Nanobody design review: HNH domain-containing protein

The target is an HNH domain-containing protein.

Target sequence: MNEKECRERANEREAGYCALCGLYLPLTLHHRKKRSQGGKWDLTNCVMVCGHGTKGCHGWIENNPNAAEDKGFHVRPWQNPAETPLLYQGRQALLTEEGTVEHVS

Starting nanobody, numbered sequentially: QVQLVESGGGLVQAGGSLRLSCAASRRRVYMVDRAWFRQAPGKEREFVAKIDADDGSTTYGDSVKGRFTISRDNAEYLVYLQMDSLKPEDTAVYYCAAQPIGFSITRASDIDYWGQGTQVTVSS

Predicted starting complex, target first:
Amino acid sequence: MNEKECRERANEREAGYCALCGLYLPLTLHHRKKRSQGGKWDLTNCVMVCGHGTKGCHGWIENNPNAAEDKGFHVRPWQNPAETPLLYQGRQALLTEEGTVEHVS
Amino acid sequence: QVQLVESGGGLVQAGGSLRLSCAASRRRVYMVDRAWFRQAPGKEREFVAKIDADDGSTTYGDSVKGRFTISRDNAEYLVYLQMDSLKPEDTAVYYCAAQPIGFSITRASDIDYWGQGTQVTVSS
Repeated sequence: MNEKECRERANEREAGYCALCGLYLPLTLHHRKKRSQGGKWDLTNCVMVCGHGTKGCHGWIENNPNAAEDKGFHVRPWQNPAETPLLYQGRQALLTEEGTVEHVS
Repeated sequence: QVQLVESGGGLVQAGGSLRLSCAASRRRVYMVDRAWFRQAPGKEREFVAKIDADDGSTTYGDSVKGRFTISRDNAEYLVYLQMDSLKPEDTAVYYCAAQPIGFSITRASDIDYWGQGTQVTVSS
């Protein structure tokens, strides 16, 4: 999947609701695994979150790396995003390559 | 979208107590700071109290410290404001507010999510 396709599909999945907080706000793309660490343009790795830079959930994720990892919004280079749960709008879930959210609890 | 609904306002004598509640219409909200503001006639909205989404820490406006307590019930997505030792100057419309973590919640101009307000009237 290329960048353009991934952004479109991730936007469709989130539908304006932040993947972390669940509020309806302007969203920014976040890579759970950094591209420099092997993170891919796919629907298991890319999520849409509110804010940007140091603001909103995006800013919180960037400013709180250990807490964000505990919530599944940072993924280590040796981990697979498809197998790493996240707290998607407060509920533990797996993101699928097909663009669905599978709740695991 | 998300809507906030306050309840528990009313008329009370000075020295009395009231408990306000704020419910969120959407249960899939997480890492959201919650606050109370109030607006007396002819005045701007004033910060009253906040509760941090992450660690649950609380902050109060100077005029209400020691008299008001903010708390939450995460399972029900409810936030409360316990108001004790009420004074006539506490008379206002009380609004709950919500903001994603990482945005300011102490300045009314920065807040995206407001309830409709509930009237509190303290008689002397």

All structures and binding effects described here are computed, not measured.

Mutant 1. R28S in CDR1 and D54S in CDR2 replace two charged residues. Arg28 grazes target Cys21, Gly22, Gln89 and Arg91, and Asp54 just reaches target Trp60. Predicted binding is greatly reduced from the start. Ser28 stays marginal and Ser54 makes no lasting contact, while binder Arg26 and Ile101 lose their hydrogen bonds to the target. The cost may be indirect, through shifted loops.

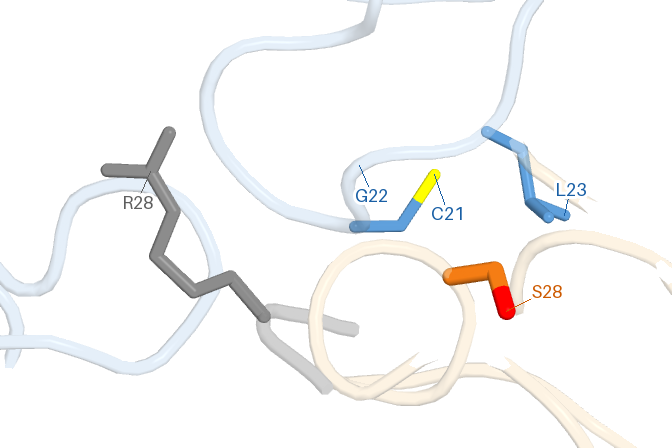
R28S near target Cys21, Gly22 and Leu23 (blue), with the old side chain (gray) overlaid on the pose of the new (orange). In every panel, a dashed line is a polar contact in that particular model; the text goes by what most predictions agree on, which may be fewer bonds.

Mutant 2. I101V and D112N alter CDR3, where Ile101 rests on target Trp60 and shares a backbone hydrogen bond with Cys57, and Asp112 lies against target Leu25. The pair scores above the start and becomes the incumbent. Val101 keeps both interactions and also packs against Cys57; Asn112 leaves Leu25. Binder Arg27 replaces Arg26 at target Tyr17 and Gly22. A closer fit at 101 or one less charge beside a leucine could explain the gain.

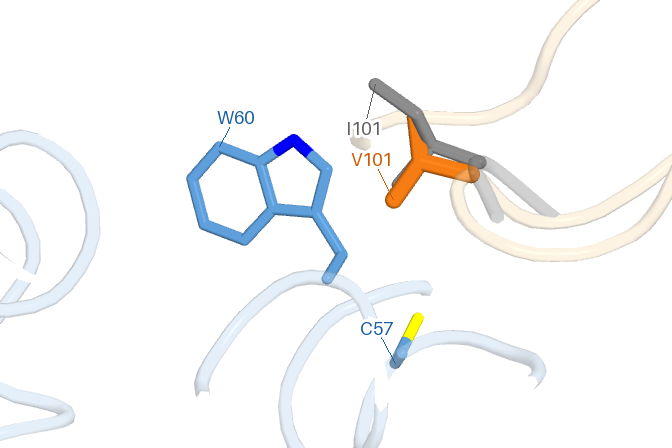
I101V beside target Cys57 and Trp60.

Mutant 3. R27L, G102Q, N112I and Y113F come together. Arg27 contacts target Tyr17, Gly22 and Gln89, Gly102 hydrogen-bonds to target Gly56, Asn112 is free, and Tyr113 meets target Leu23 and the Tyr24 backbone. The calculation strongly disfavors the set. No reliable binding geometry emerges, so lost hydrogen bonds and crowding at 102 are only possible causes.

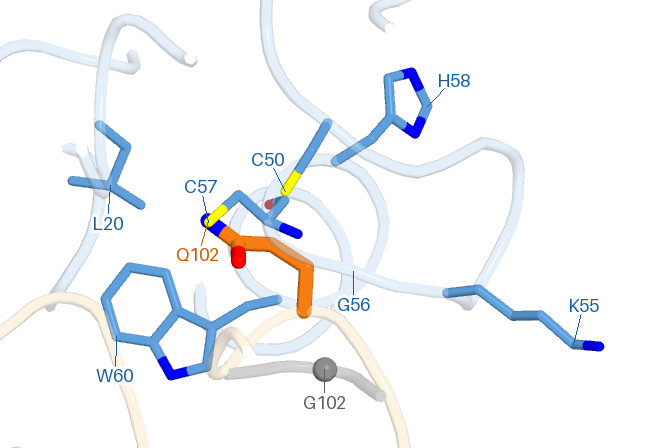
G102Q laid onto the incumbent's pose, near target Lys55, Gly56, Cys57 and Trp60.

Mutant 4. M31I, V101R and Y113V change three packing residues. Met31 sits against target Leu20, Trp60 and Lys71, Val101 against target Cys57 and Trp60, and Tyr113 against target Leu23. The combination is predicted to be very harmful. The nanobody cannot be placed with confidence; a long, charged arginine may fit poorly where valine sat.

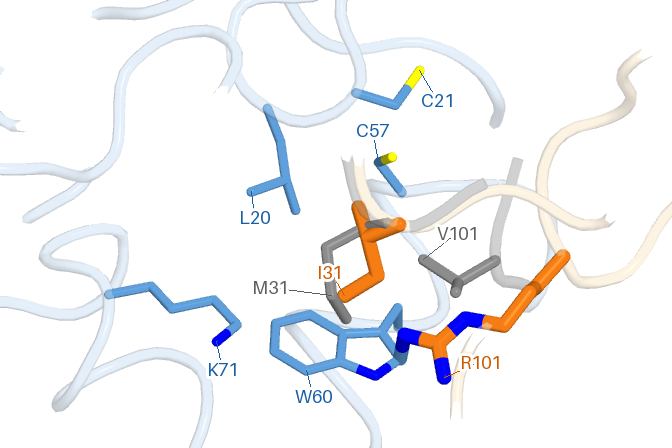
M31I and V101R with target Leu20, Cys57, Trp60 and Lys71.

Mutant 5. R27Y and N112L accompany Y30Q. Tyr30 lies among target Leu20, Lys71, Leu87, Gln89 and Gly90, hydrogen-bonding to Lys71 and, backbone to backbone, to Cys21. Arg27 bonds to target Gly22 and Gln89, and Asn112 has no partner. This mutant scores far below the incumbent. Gln30 retains only Gly90, while Tyr27 skims Gly22 and Leu112 skims target Leu25. Losing both the broad ring and the arginine's bonds probably loosens CDR1.

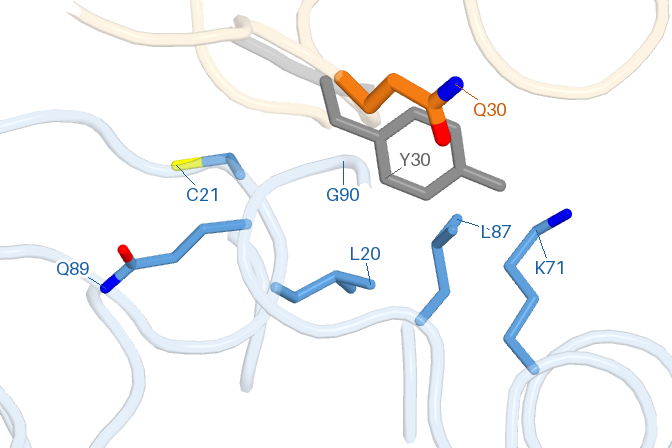
Y30Q among target Leu20, Lys71, Leu87, Gln89 and Gly90.

Mutant 6. R27F, Y30I, G102T and N112Y replace the unengaged Asn112 and three hydrogen-bonding residues: Arg27 at target Gly22 and Gln89, Tyr30 at Cys21 and Lys71, and Gly102 at Gly56. They are predicted to destabilize the complex severely. The resulting pose is too uncertain to read, though branched side chains may suit neither the ring's site nor the glycine's.

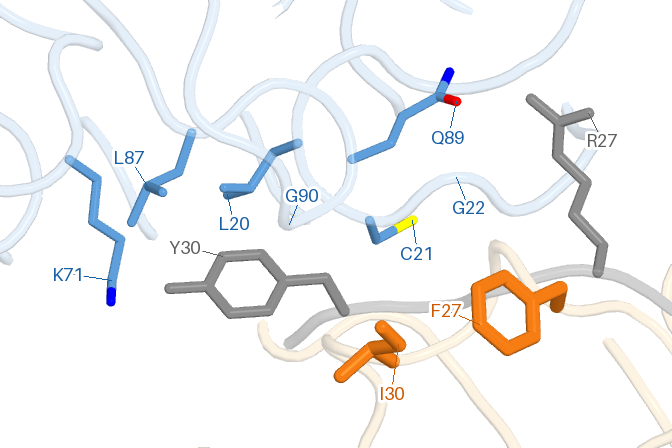
Y30I and R27F laid onto the incumbent's pose, near target Leu20, Gly22, Lys71 and Gln89.

Mutant 7. D52E in CDR2, with A108P and S109E in CDR3, changes residues that have no persistent target contact. Predicted binding is improved, and all three carry forward. The new residues also stay off the target, while binder Arg26 takes Tyr17 and Gly22 back from Arg27 and bonds to target Gln89. Proline might stiffen CDR3, but the contacts do not explain the gain.

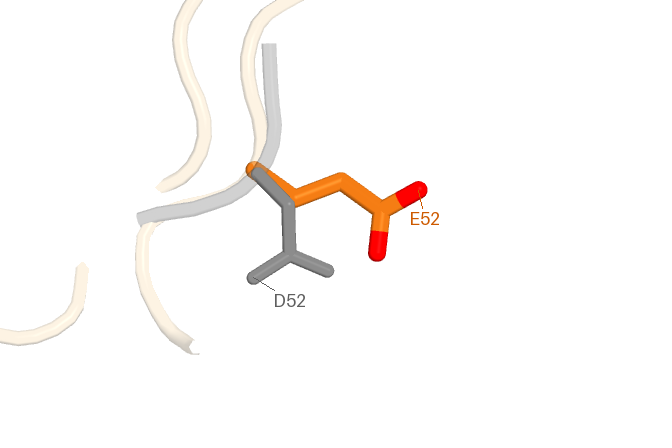
D52E, with no target residue close enough to draw.

Mutant 8. Y30F removes the hydroxyl from a tyrosine bonded to target Lys71, G102F adds a ring beside target Gly56, and Y113Q removes one from target Leu23 and Tyr24. Predicted binding is sharply reduced. With no dependable model of the complex, the hydroxyl's role cannot be separated from possible crowding at 102 or lost packing at 113.

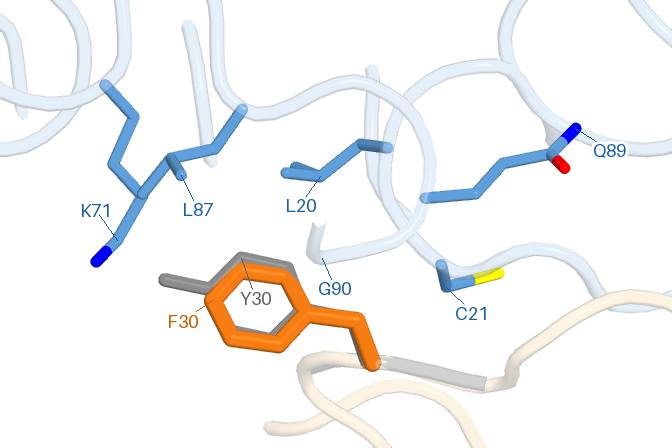
Y30F with target Leu20, Lys71, Leu87 and Gln89.

Mutant 9. V29M and Y30I alter CDR1 neighbors. Val29 brushes target Cys21, Gly22 and Leu23, and Tyr30 covers the patch around target Leu20, Lys71 and Leu87. The pair is disfavored by the calculation. Met29 finds no stable contact, Ile30 reaches only target Gly90, and binder Arg26 and Arg28 lose their bonds to target Gln89. Hydrophobicity alone seems a poor substitute for tyrosine's reach and polar tip.

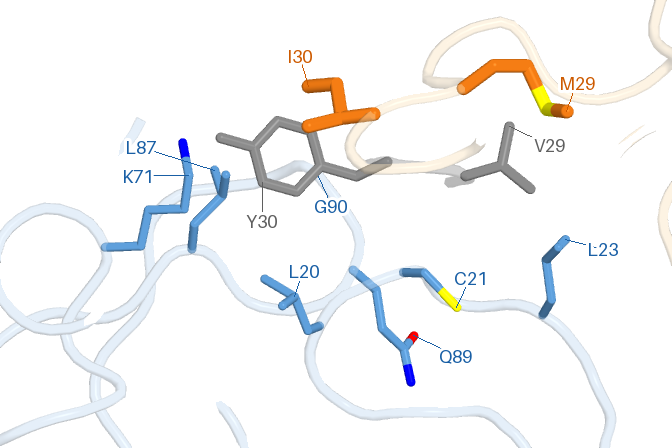
Y30I and V29M near target Leu20, Leu23, Lys71 and Gly90.

Mutant 10. R26L replaces an arginine that lies on target Tyr17 and bonds to Gly22 and Gln89; Y113N replaces the ring on target Leu23 and Tyr24. The result scores far below the incumbent. Leu26 disengages and Asn113 only grazes Leu23, although binder Arg27 moves onto Tyr17. Weakening both sites at once probably costs more than that shift recovers.

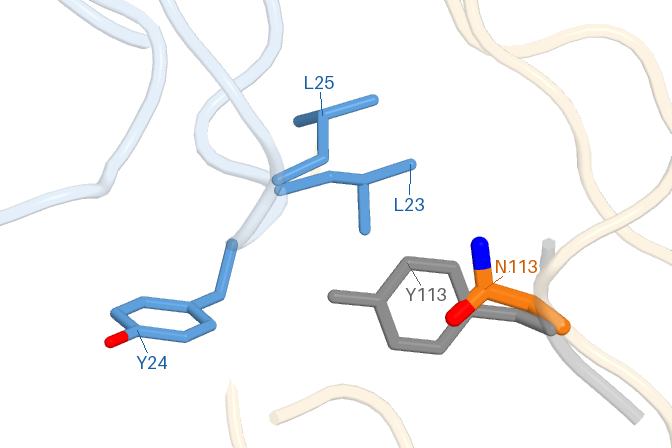
Y113N beside target Leu23, Tyr24 and Leu25.

Mutant 11. R26K and Y113A change the same residues, at target Tyr17 and Leu23 respectively, while F103D replaces a ring lying on target Gly51, Lys55 and Gly56. Predicted binding is essentially unchanged, and the incumbent stays. Lys26 keeps Tyr17 without the hydrogen bonds, Ala113 hardly reaches the target, and Asp103 bonds to the Gly56 backbone. An acid near Lys55 may offset the losses; in this combination, at least, Tyr113 is dispensable.

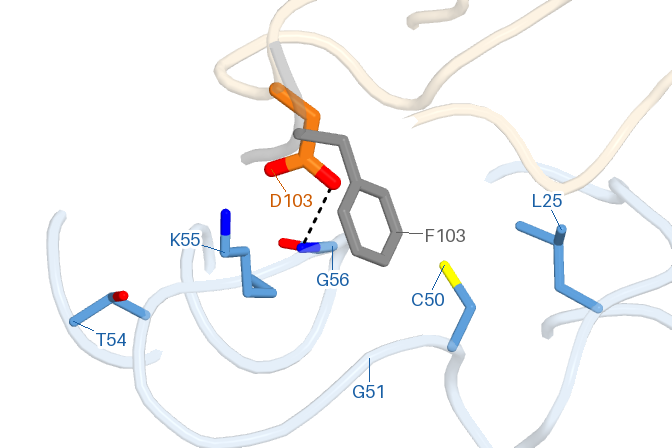
F103D near target Gly51, Thr54, Lys55 and Gly56.

Mutant 12. R28N, V29L, Q99N and F103E span CDR1 and CDR3. Arg28 bonds to target Gln89 and His103 but sits near the like charge of target Arg91. Val29 and Gln99 lightly touch target Leu23, and Phe103 covers target Gly51, Lys55 and Gly56. The set is predicted to be helpful and becomes the incumbent. Asn28 gives up the bonds but removes the charge conflict, Leu29 packs against target Gly22 and Leu23, and Glu103 keeps Lys55 and Gly56. Binder Asn112 and Tyr113 also settle onto target Leu25. Better charge matching and fuller packing are plausible causes, though no mutation is isolated.

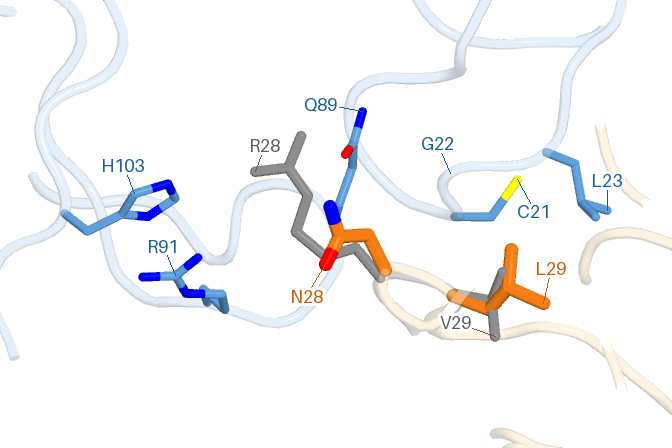
R28N and V29L with target Gly22, Leu23, Gln89, Arg91 and His103.

Mutant 13. V32A shortens a side chain on target Cys21 and Leu23, P100F enlarges one nestled among target Leu23, Leu25, Cys50 and Gly56, and N112T alters another on Leu25. The calculation heavily disfavors this mutant. It yields no trustworthy pose; phenylalanine may overfill the proline's site or reshape CDR3.

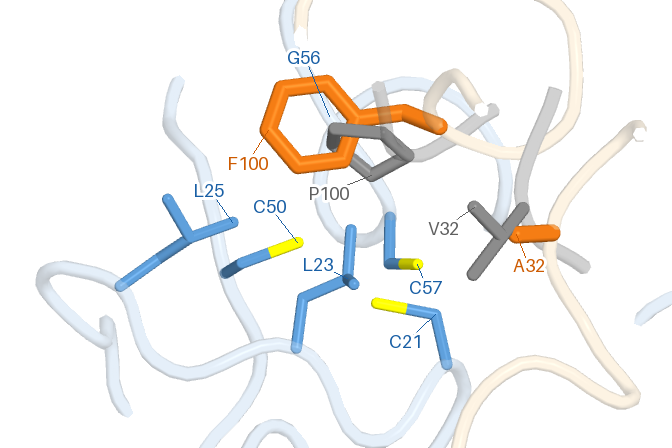
P100F and V32A with target Cys21, Leu23, Leu25 and Cys50.

Mutant 14. L29M and Y30I replace the leucine on target Gly22 and Leu23 and the tyrosine spanning target Leu20, Lys71 and Leu87. Together they are predicted to destabilize the complex. Met29 keeps Leu23, Ile30 again holds only target Gly90, and binder Gly102 loses its bond to target Gly56. The missing ring is the likelier cause, although methionine accompanies it here as in mutant 9.

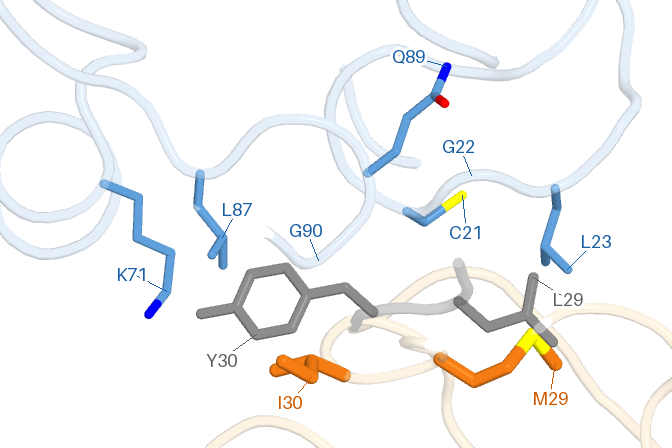
Y30I and L29M near target Gly22, Leu23, Lys71 and Gly90.

Mutant 15. N28T and D54M join V101Y. Asn28 skims target Cys21, Gly22 and Gln89, Asp54 grazes target Trp60, and Val101 rests against that tryptophan. Predicted binding is much reduced. The complex is not modelled with confidence, but the result, like that with arginine, is consistent with limited room at 101.

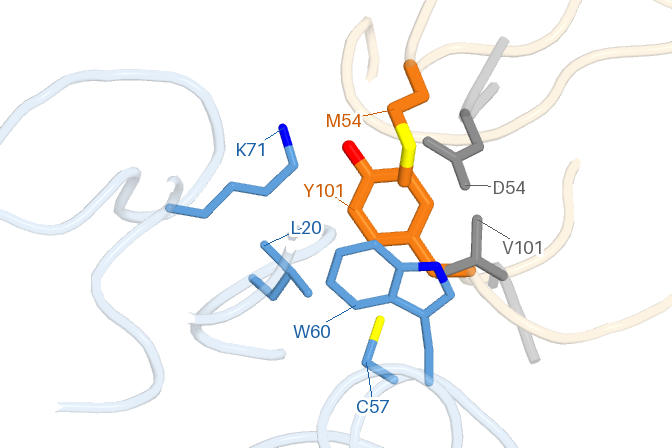
V101Y and D54M with target Leu20, Cys57, Trp60 and Lys71.

Mutant 16. N28T, N99Q and N112H replace asparagines that respectively brush target Cys21, Gly22 and Gln89, graze Leu23, and lie against Leu25. The mutant scores below the incumbent. The new residues make the same contacts, which leaves the decline unexplained.

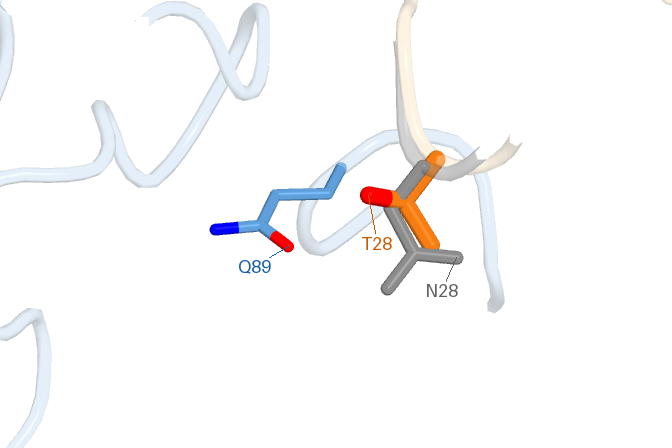
N28T beside target Gln89.

The best design is mutant 12, whose predicted binding is greatly improved over the start, with a confidently modelled interface. It carries R28N, V29L, D52E, Q99N, I101V, F103E, A108P, S109E and D112N.

Final sequence: QVQLVESGGGLVQAGGSLRLSCAASRRNLYMVDRAWFRQAPGKEREFVAKIEADDGSTTYGDSVKGRFTISRDNAEYLVYLQMDSLKPEDTAVYYCAANPVGESITRPEDINYWGQGTQVTVSS

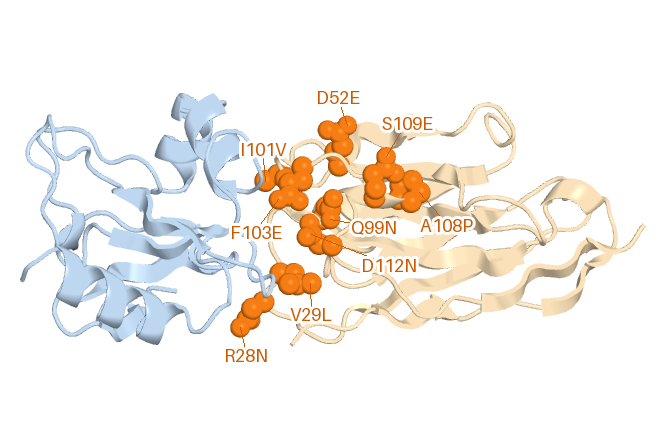
The final complex, with the target pale blue, the nanobody pale orange and side chains that differ from the start as orange spheres.

The predictions favor a binder that covers the target's largely hydrophobic stretch from Leu20 to Leu25 and hydrogen-bonds to its backbone, although grouped mutations make each positional preference an inference. In CDR1, that means tyrosine at 30 reaching target Lys71 and Leu87, Met31 against target Leu20 and Trp60, and aliphatic Leu29 and Val32 on target Leu23. A long, basic side chain at 26 suits target Tyr17, whereas a neutral one at 28 avoids repelling target Arg91.

In CDR3, the predictions favor compact residues: Pro100 against target Leu23, Leu25 and Cys50, Val101 on target Trp60, and Gly102 bonded to target Gly56. An acid is accommodated at 103 near target Lys55, and Tyr113 adds packing and a hydrogen bond without being indispensable. The changes to avoid, by these calculations, are removing the ring at 30, stripping contacts from 26 and 113 without compensation, and adding bulk at 100 through 102.